# Side-chain preferences at a helix and loop of an N-acetyltransferase domain

An exposed valine stands where a loop turns into a helix on the surface of the target, an N-acetyltransferase domain-containing protein. A phenylalanine and a proline precede it, and several charged residues follow. A helical minibinder of 71 residues covers this site.

Target sequence: MNIREVVTEADLHDVFPVLQQLRTKLSREEASSLFQKMKEENYKLLSLQNEDDEVVCLAGVAICTNFYNEKHVFVYDLVTAEAHRSKGYGKVLLSYVEKWGEEKGCSSIVLTSAFPRVDAHRFYEREGYDKISYSFYKEL

Starting binder: GRVERLLAFARRVHQAFLDHGDTNFAETVNELIQWIEARVRRGMSDEDIMDEVGADNIAFLEREYEEVMAQ

Backbone model:
């Protein structure tokens, strides 16, 4: 198992099929454009590969600071490739992110998950995450 | 319709997990139920609600229900 940062457009191209499994309506062109903007805002995309160099899991994260959570890791994306699910890869990569956050001085790790994603909710509950607030949305 | 059948199923799942003492997942299922009910009250179509819930999430609920009922 190996964890690598996705940095270049070629890197993004290689992981995009797994990313799209989470962001099902995202085009390659949109992904490229958003990735460049998100990197300017400290976004880091991590990829977990197995021994055959297959991408099995992705985590998109940033270190953020605000008044409520202080210094924390925010998890934007966490997806295990469909062909490799139920093998604990999500836990492996999330544990890496948690340790990385601790090493960077973060006091917490924060994410949101839409109500229909009950499989994700059960995963995070089993990983020791608490539901602590509502996320409110309004289209502009 | 399809949403009413989904709600009936989700309520069975909710009760099954309460009965087996898994109150954390029972709460998660109840939150989904309330989320769906709110959309029904706002007049969203069955098609749009089912699309937002997603077939993968429904299949996950079915597997969790089968597992808990086998205990």
């Amino acid at each position: 198992m190996n964890i690598r940062e996705v940095v270049t457009e070629a890197d993004l191209h290689d992981v995009f099929p797994v990313l799209q499994q989470l962001r099902t309506k995202l085009s390659r062109e949109e992904a490229s454009s958003l990735f460049q903007k998100m990197k300017e805002e400290n976004y880091k995309l991590l990829s977990l590969q197995n021994e055959d160099d297959e991408v099995v899991c992705l985590a998109g994260v940033a270190i953020c600071t605000n008044f409520y959570n202080e210094k924390h890791v925010f998890v934007y994306d966490l997806v295990t490739a469909e062909a490799h699910r139920s093998k604990g890869y999500g836990k492996v990569l999330l544990s890496y992110v948690e340790k990385w956050g601790e090493e960077k001085g973060c006091s917490s790790i924060v994410l949101t998950s839409a109500f229909p994603r009950v499989d994700a909710h059960r995963f995070y509950e089993r990983e020791g995450y608490d539901k602590i607030s509502y996320s409110f949305y309004k289209e502009l | 319709g399809r949403v009413e059948r989904l709600l009936a199923f989700a309520r069975r799942v909710h009760q099954a997990f309460l009965d087996h003492g898994d109150t954390n997942f029972a709460e998660t299922v109840n939150e989904l139920i309330q989320w769906i009910e709110a959309r029904v009250r706002r007049g969203m179509s069955d098609e749009d609600i089912m699309d937002e819930v997603g077939a993968d999430n429904i299949a996950f609920l079915e597997r969790e229900y089968e597992e808990v009922m086998a205990q």

Every complex described here is a computed model, and every binding outcome is a prediction rather than a measurement. Residues numbered above 100 belong to the target, and all others named here belong to the binder.

The valine, V118, initially meets T28 and L32 of binder helix 2 and F60 and L61 of helix 4. Nearby, R122 forms salt bridges with D22 and E64. Each round makes substitutions in the best design so far, the incumbent, and is judged against it.

## Helices 2 and 4 around V118

Round 1 makes N57Q in helix 4, where the asparagine hydrogen-bonds to the P116 backbone. The substitution raises predicted affinity and enters the incumbent. Glutamine lies against P116, R117 and V118 and hydrogen-bonds to the backbone of V118 and D119 and to the D119 side chain. Its extra methylene probably brings the amide within reach of the target helix's first turn. D56 also gains a salt bridge to R117, while approaching the like-charged D119.

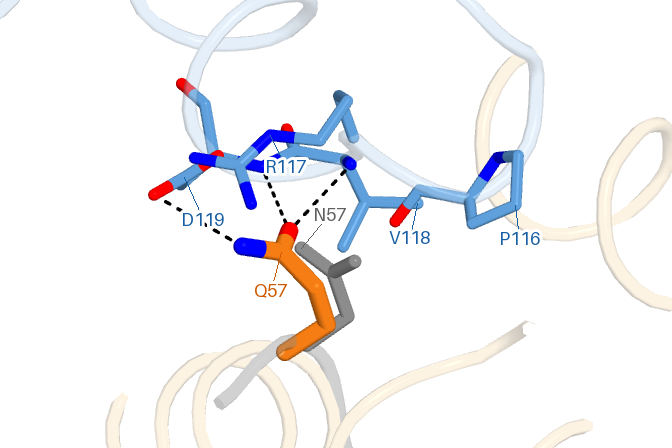
N57Q with P116, R117, V118 and D119, showing the old side chain in gray, the new in orange and target residues in blue. Only one of the repeated predictions is pictured each time, with dashes for its possible hydrogen bonds; some don't hold up in repeat predictions, and the text doesn't count them.

Round 2 concerns F60, whose ring rests against V118, D119 and R122. Consider F60P, which is predicted to worsen binding greatly. No reliable complex emerges, plausibly because proline both removes the ring and disrupts helix 4.

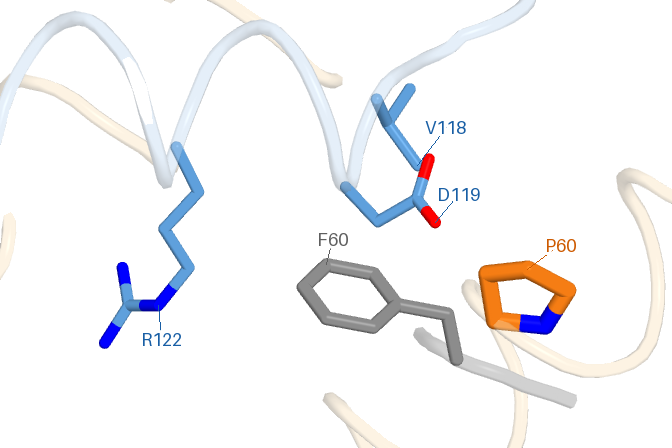
F60P with target residues V118, D119 and R122.

Round 3 pairs L32I, at a contact with V118, with E52L in helix 3, which only grazes P116. Adding both should make binding weaker. I32 reaches P116 as well as V118, and L52 remains marginal, so the contacts neither explain the loss nor assign it.

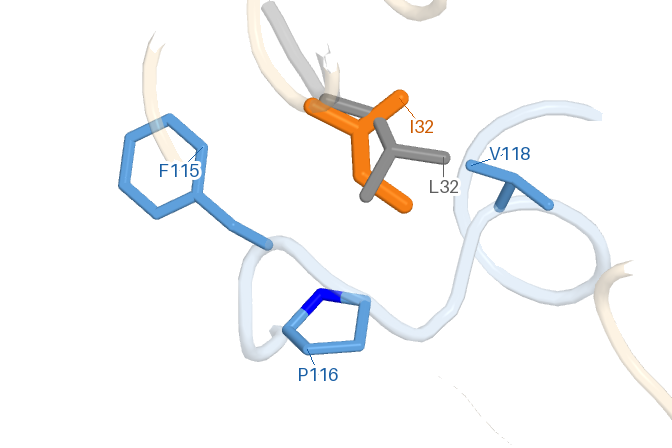
L32I beside target residues F115, P116 and V118.

Round 4 replaces the same leucine against V118 through L32F. The computed reading is probably no real difference, and the incumbent stays. The ring adds contact with P116, perhaps offset by lost packing between E64 and R122.

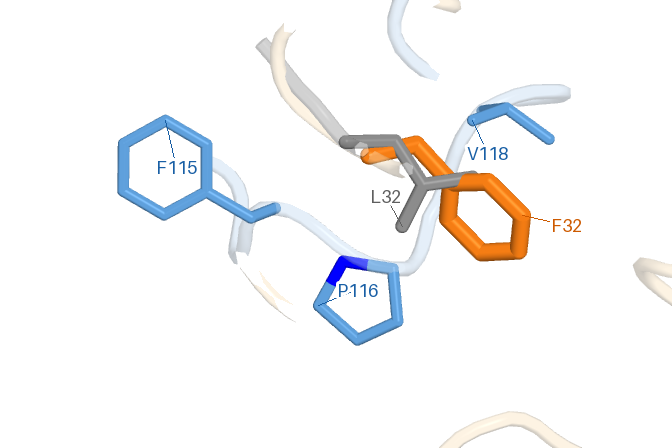
L32F beside target residues F115, P116 and V118.

Round 5 combines F60Q, at the ring covering V118, D119 and R122, with L61F, at the adjacent V118 contact. Together they sharply lower predicted affinity. The binder cannot be placed reliably, which could reflect the missing ring, crowding at position 61, or both.

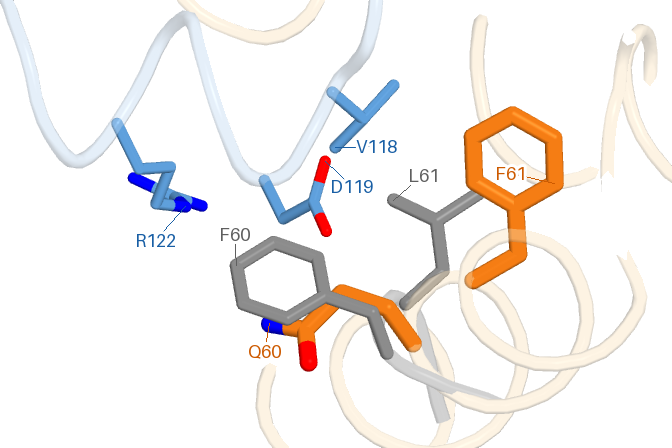
F60Q and L61F with target residues V118, D119 and R122.

## Around R122 and at the periphery

Round 6 changes F25, which lies against R122, and L32, against V118. Consider F25W with L32F, a helix 2 pair that is predicted to improve binding and is carried forward. W25 spans V118, H121 and R122, while F32 adds P116. T28 trades its V118 contact for a hydrogen bond to K131, Q57 settles against D119, and E31 leaves F115. Since L32F alone is neutral, the broader tryptophan ring probably supplies the gain, possibly in cooperation with F32.

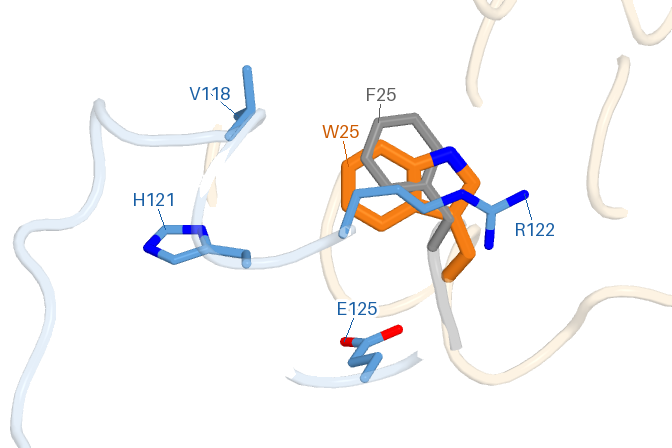
F25W among target residues V118, H121, R122 and E125.

Round 7 makes D51E at a helix 3 position with no persistent target contact. Adding it should leave binding about the same, and it is not retained. The longer acid likewise finds no steady partner.

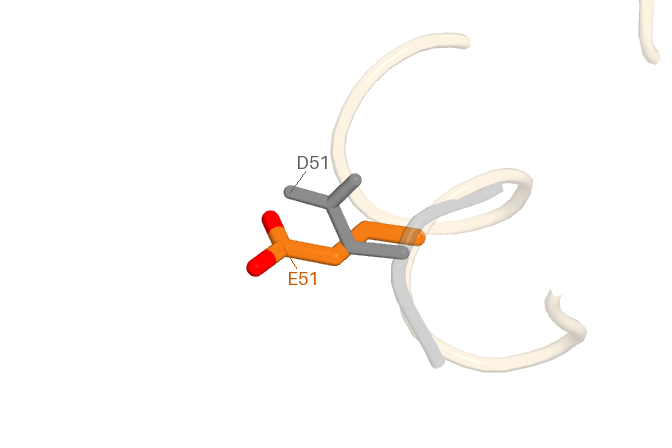
D51E, with no target residue near enough to draw.

Round 8 joins E31A, removing a helix 2 salt bridge to K131, with F60Y, at the ring over V118, D119 and R122. The prediction is a large loss in affinity. A31 touches F115, Y60 keeps the ring's partners, and N24 gains a backbone hydrogen bond to K131, but E64 loses its packing against R122. Either the broken salt bridge or a poorly accommodated hydroxyl could be responsible.

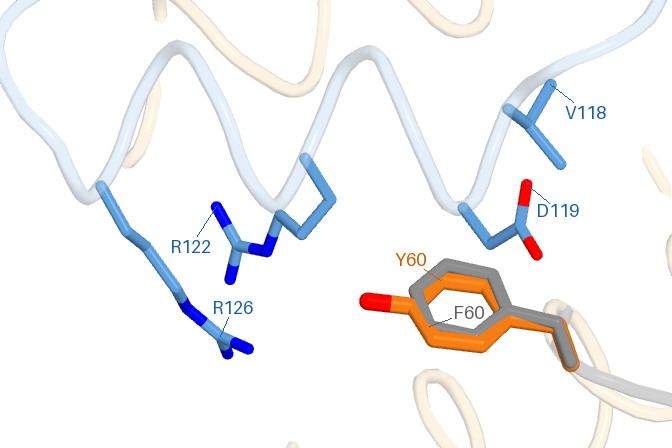
F60Y with target residues V118, D119, R122 and R126.

Round 9 tests F60Q alone, again replacing the ring against V118, D119 and R122. This greatly lowers predicted affinity and leaves no dependable binding arrangement. Glutamine suits helices well, so the loss points to a need for the nonpolar ring itself.

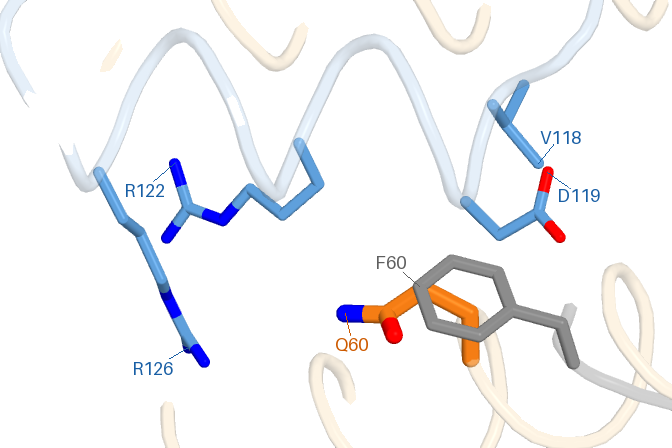
F60Q with target residues V118, D119, R122 and R126.

Round 10 turns to E64 in helix 4, which lies along R122 and forms salt bridges with it and R126. Consider E64I, which is expected to worsen binding severely. The binder's position becomes uncertain, probably because isoleucine offers the two arginines no countercharge.

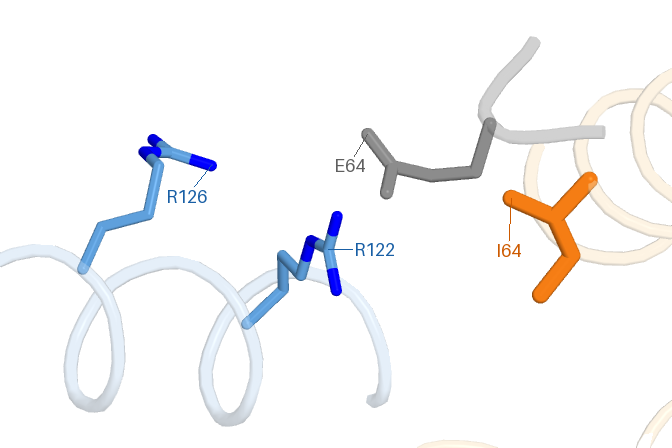
E64I with target residues R122 and R126.

Round 11 couples A10I, in helix 1 without steady target contact, with N24D, in helix 2 at the fringe of E125. Adding the pair should make binding tighter, according to the models, and both enter the incumbent. I10 still has no steady partner, while D24 skims E125 and K131. F32 gains F115, W25 loses H121, and D56 parts from both R117 and D119. Better internal packing or attraction to K131 might contribute, but neither substitution is isolated.

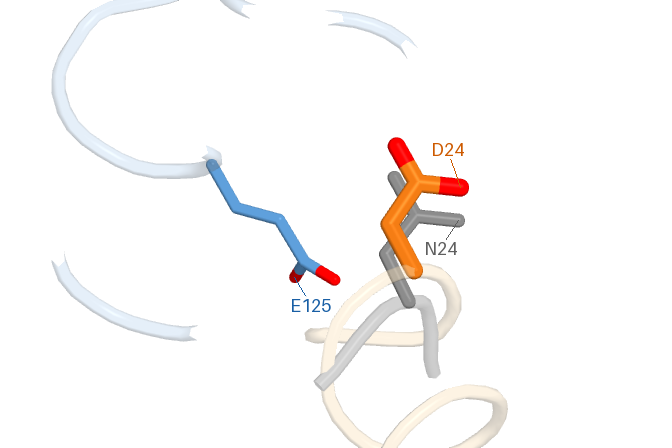
N24D near target residue E125.

## The F115–P116 loop and its neighbors

Round 12 makes W35Y in helix 2, where tryptophan covers F115 and P116. The computed reading is a loss in affinity. Tyrosine keeps both partners, but its smaller ring probably covers them less fully. Elsewhere, W25 regains H121 and D56 again approaches the like-charged D119.

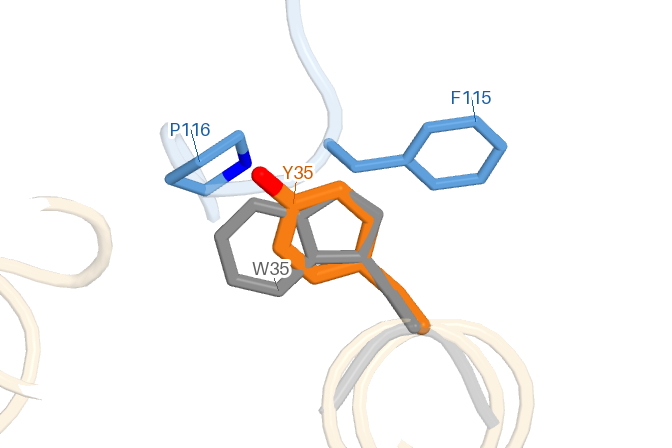
W35Y beside target residues F115 and P116.

Round 13 repeats W35Y over F115 and P116 and adds E27Q, at a helix 2 residue that brushes K131. The pair lowers predicted affinity. Y35 behaves as before and Q27 has no lasting contact, so the tyrosine may well account for the loss.

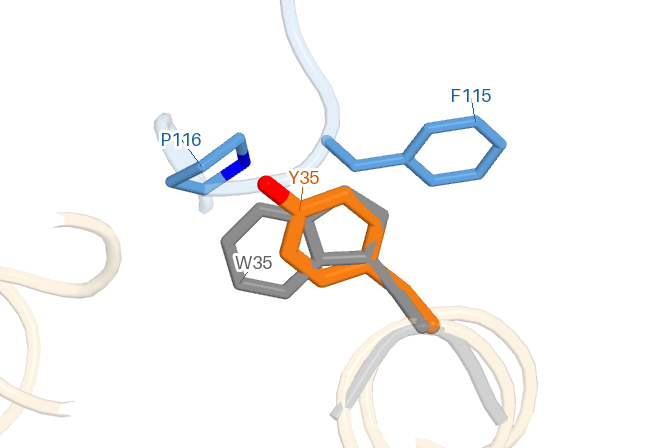
W35Y in round 13, with target residues F115 and P116.

Round 14 alters F32, now against F115, P116 and V118, and E52, at the edge of P116. Consider F32V with E52L, which tends to worsen binding in the models. V32 reaches only V118, L52 stays marginal, and Q57 loses packing against P116 and D119. Reduced coverage of the loop is a plausible cause, although E52L appears in round 3 as well and may share the blame.

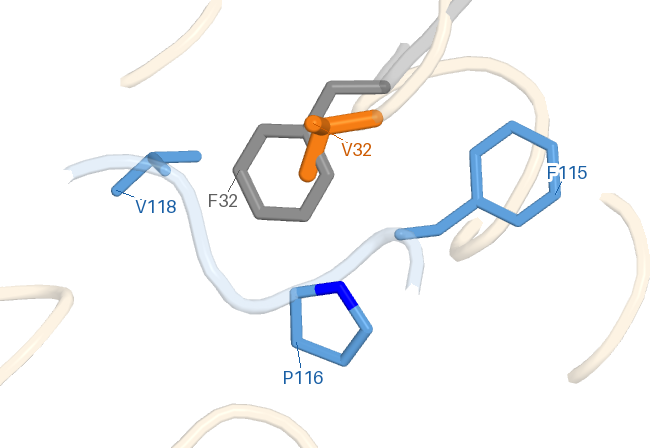
F32V beside target residues F115, P116 and V118.

Round 15 combines F17L, at a faint helix 1 contact with R122, and Q57N, reverting the glutamine that engages P116 through D119. Adding these is expected to make binding much weaker. L17 loses touch with the target, N57 retreats to P116 and its backbone, and E64 loses its R126 salt bridge. Round 1 suggests that the shorter amide explains at least part of this.

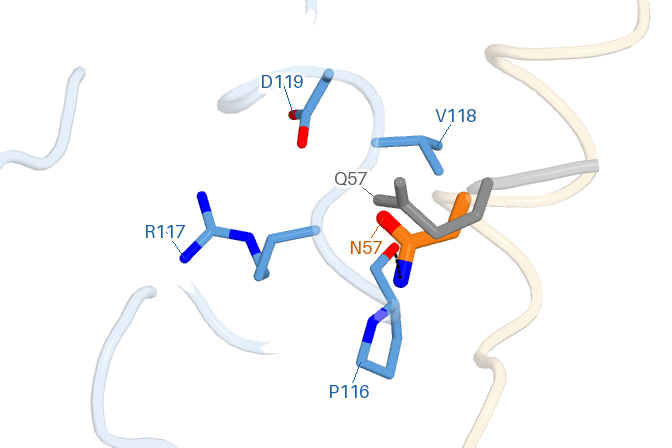
Q57N with target residues P116, R117, V118 and D119.

Round 16 makes F32Y, adding a hydroxyl to the ring against F115, P116 and V118. The models indicate a loss in affinity. Y32 retains those partners, but T28 loses packing against H121, as does Q57 against D119. The hydroxyl probably fits poorly in these nonpolar surroundings.

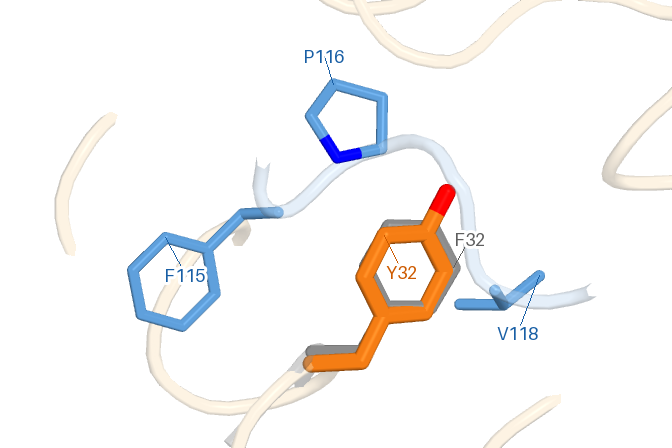
F32Y beside target residues F115, P116 and V118.

Round 17 places a charge at the same contact with F115, P116 and V118 through F32R. This steeply lowers predicted affinity. Arginine touches P116 and V118 and hydrogen-bonds to the backbone of F115 and P116, yet these bonds apparently cannot repay the cost of drawing a charge out of water.

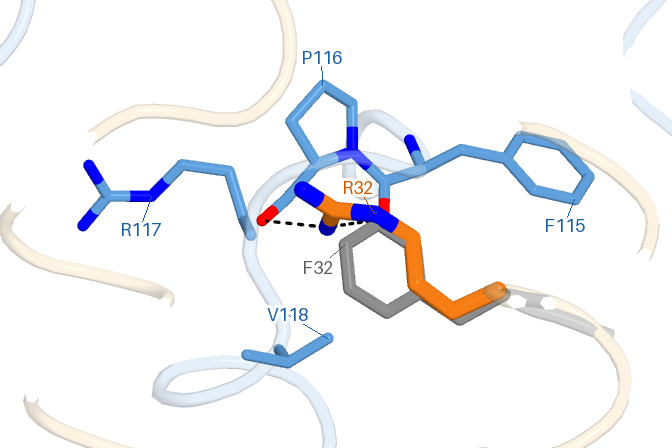
F32R with target residues F115, P116, R117 and V118.

## The first turn of the target helix

Round 18 changes F17, lightly touching R122, and L61, seated against V118. Consider F17W with L61V, which is predicted to worsen binding greatly. W17 remains peripheral and V61 scarcely reaches V118. Packing of F32 with F115 and of Q57 with D119 disappears, and E67 replaces E64 as the partner of R126. A gap beside V118 or extra bulk at position 17 may shift the interface.

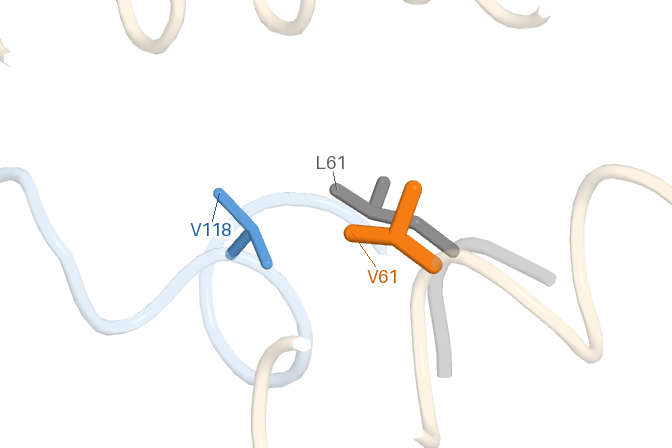
L61V beside target residue V118.

Round 19 pairs E31L, at the salt bridge to K131, with Q57Y, at the hydrogen bonds to V118 and D119. The computed reading is a large loss in affinity. No trustworthy complex results. Each substitution removes a side chain making polar interactions, and their effects cannot be separated.

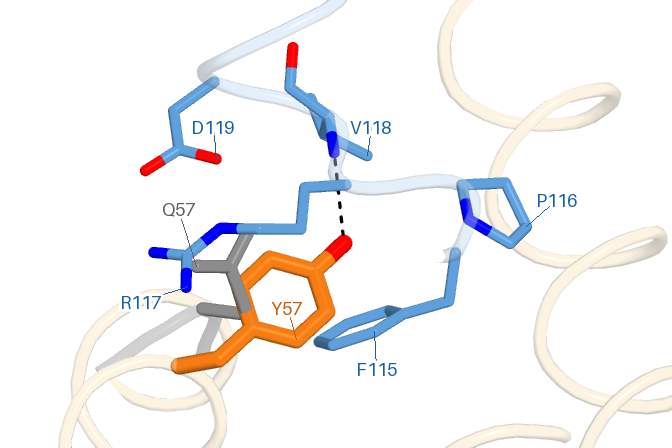
Q57Y with target residues F115, P116, R117, V118 and D119.

## The assembled interface

The best design is the incumbent from round 11, carrying A10I, N24D, F25W, L32F and N57Q. It is predicted to bind far better than the starting binder, and its interface is modelled with confidence.

Final binder: GRVERLLAFIRRVHQAFLDHGDTDWAETVNEFIQWIEARVRRGMSDEDIMDEVGADQIAFLEREYEEVMAQ

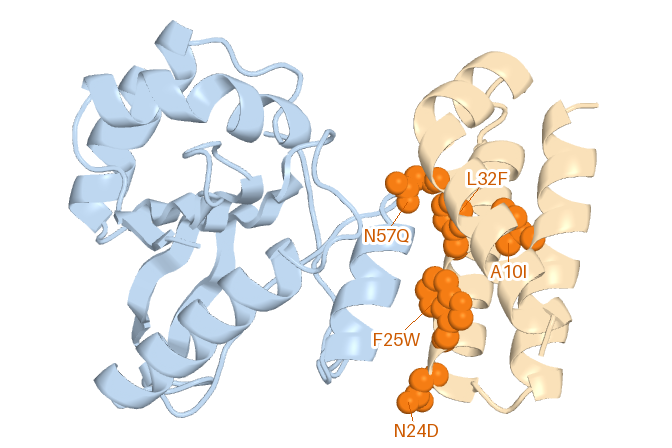
The final complex, with the target pale blue, the binder pale orange and side chains that differ from the start as orange spheres.

The predictions favor broad nonpolar coverage of F115, P116 and V118: tryptophan at positions 25 and 35, phenylalanine at 60, and phenylalanine or leucine at 32. Leucine at 61 also appears worth keeping, although it is varied only alongside other substitutions.

Around this center, they favor glutamine at 57 to hydrogen-bond with the start of the target helix, and glutamate at 64 to pair with R122 and R126. D22, T28 and E31 supply further polar contacts whose separate worth is untested, and I10 and D24 are supported only as a pair.

The changes to avoid, on these predictions, are removing the ring at 60, placing a hydroxyl or positive charge at 32, shrinking the ring at 35, shortening the amide at 57, and exchanging the acid at 64 for a hydrophobic side chain.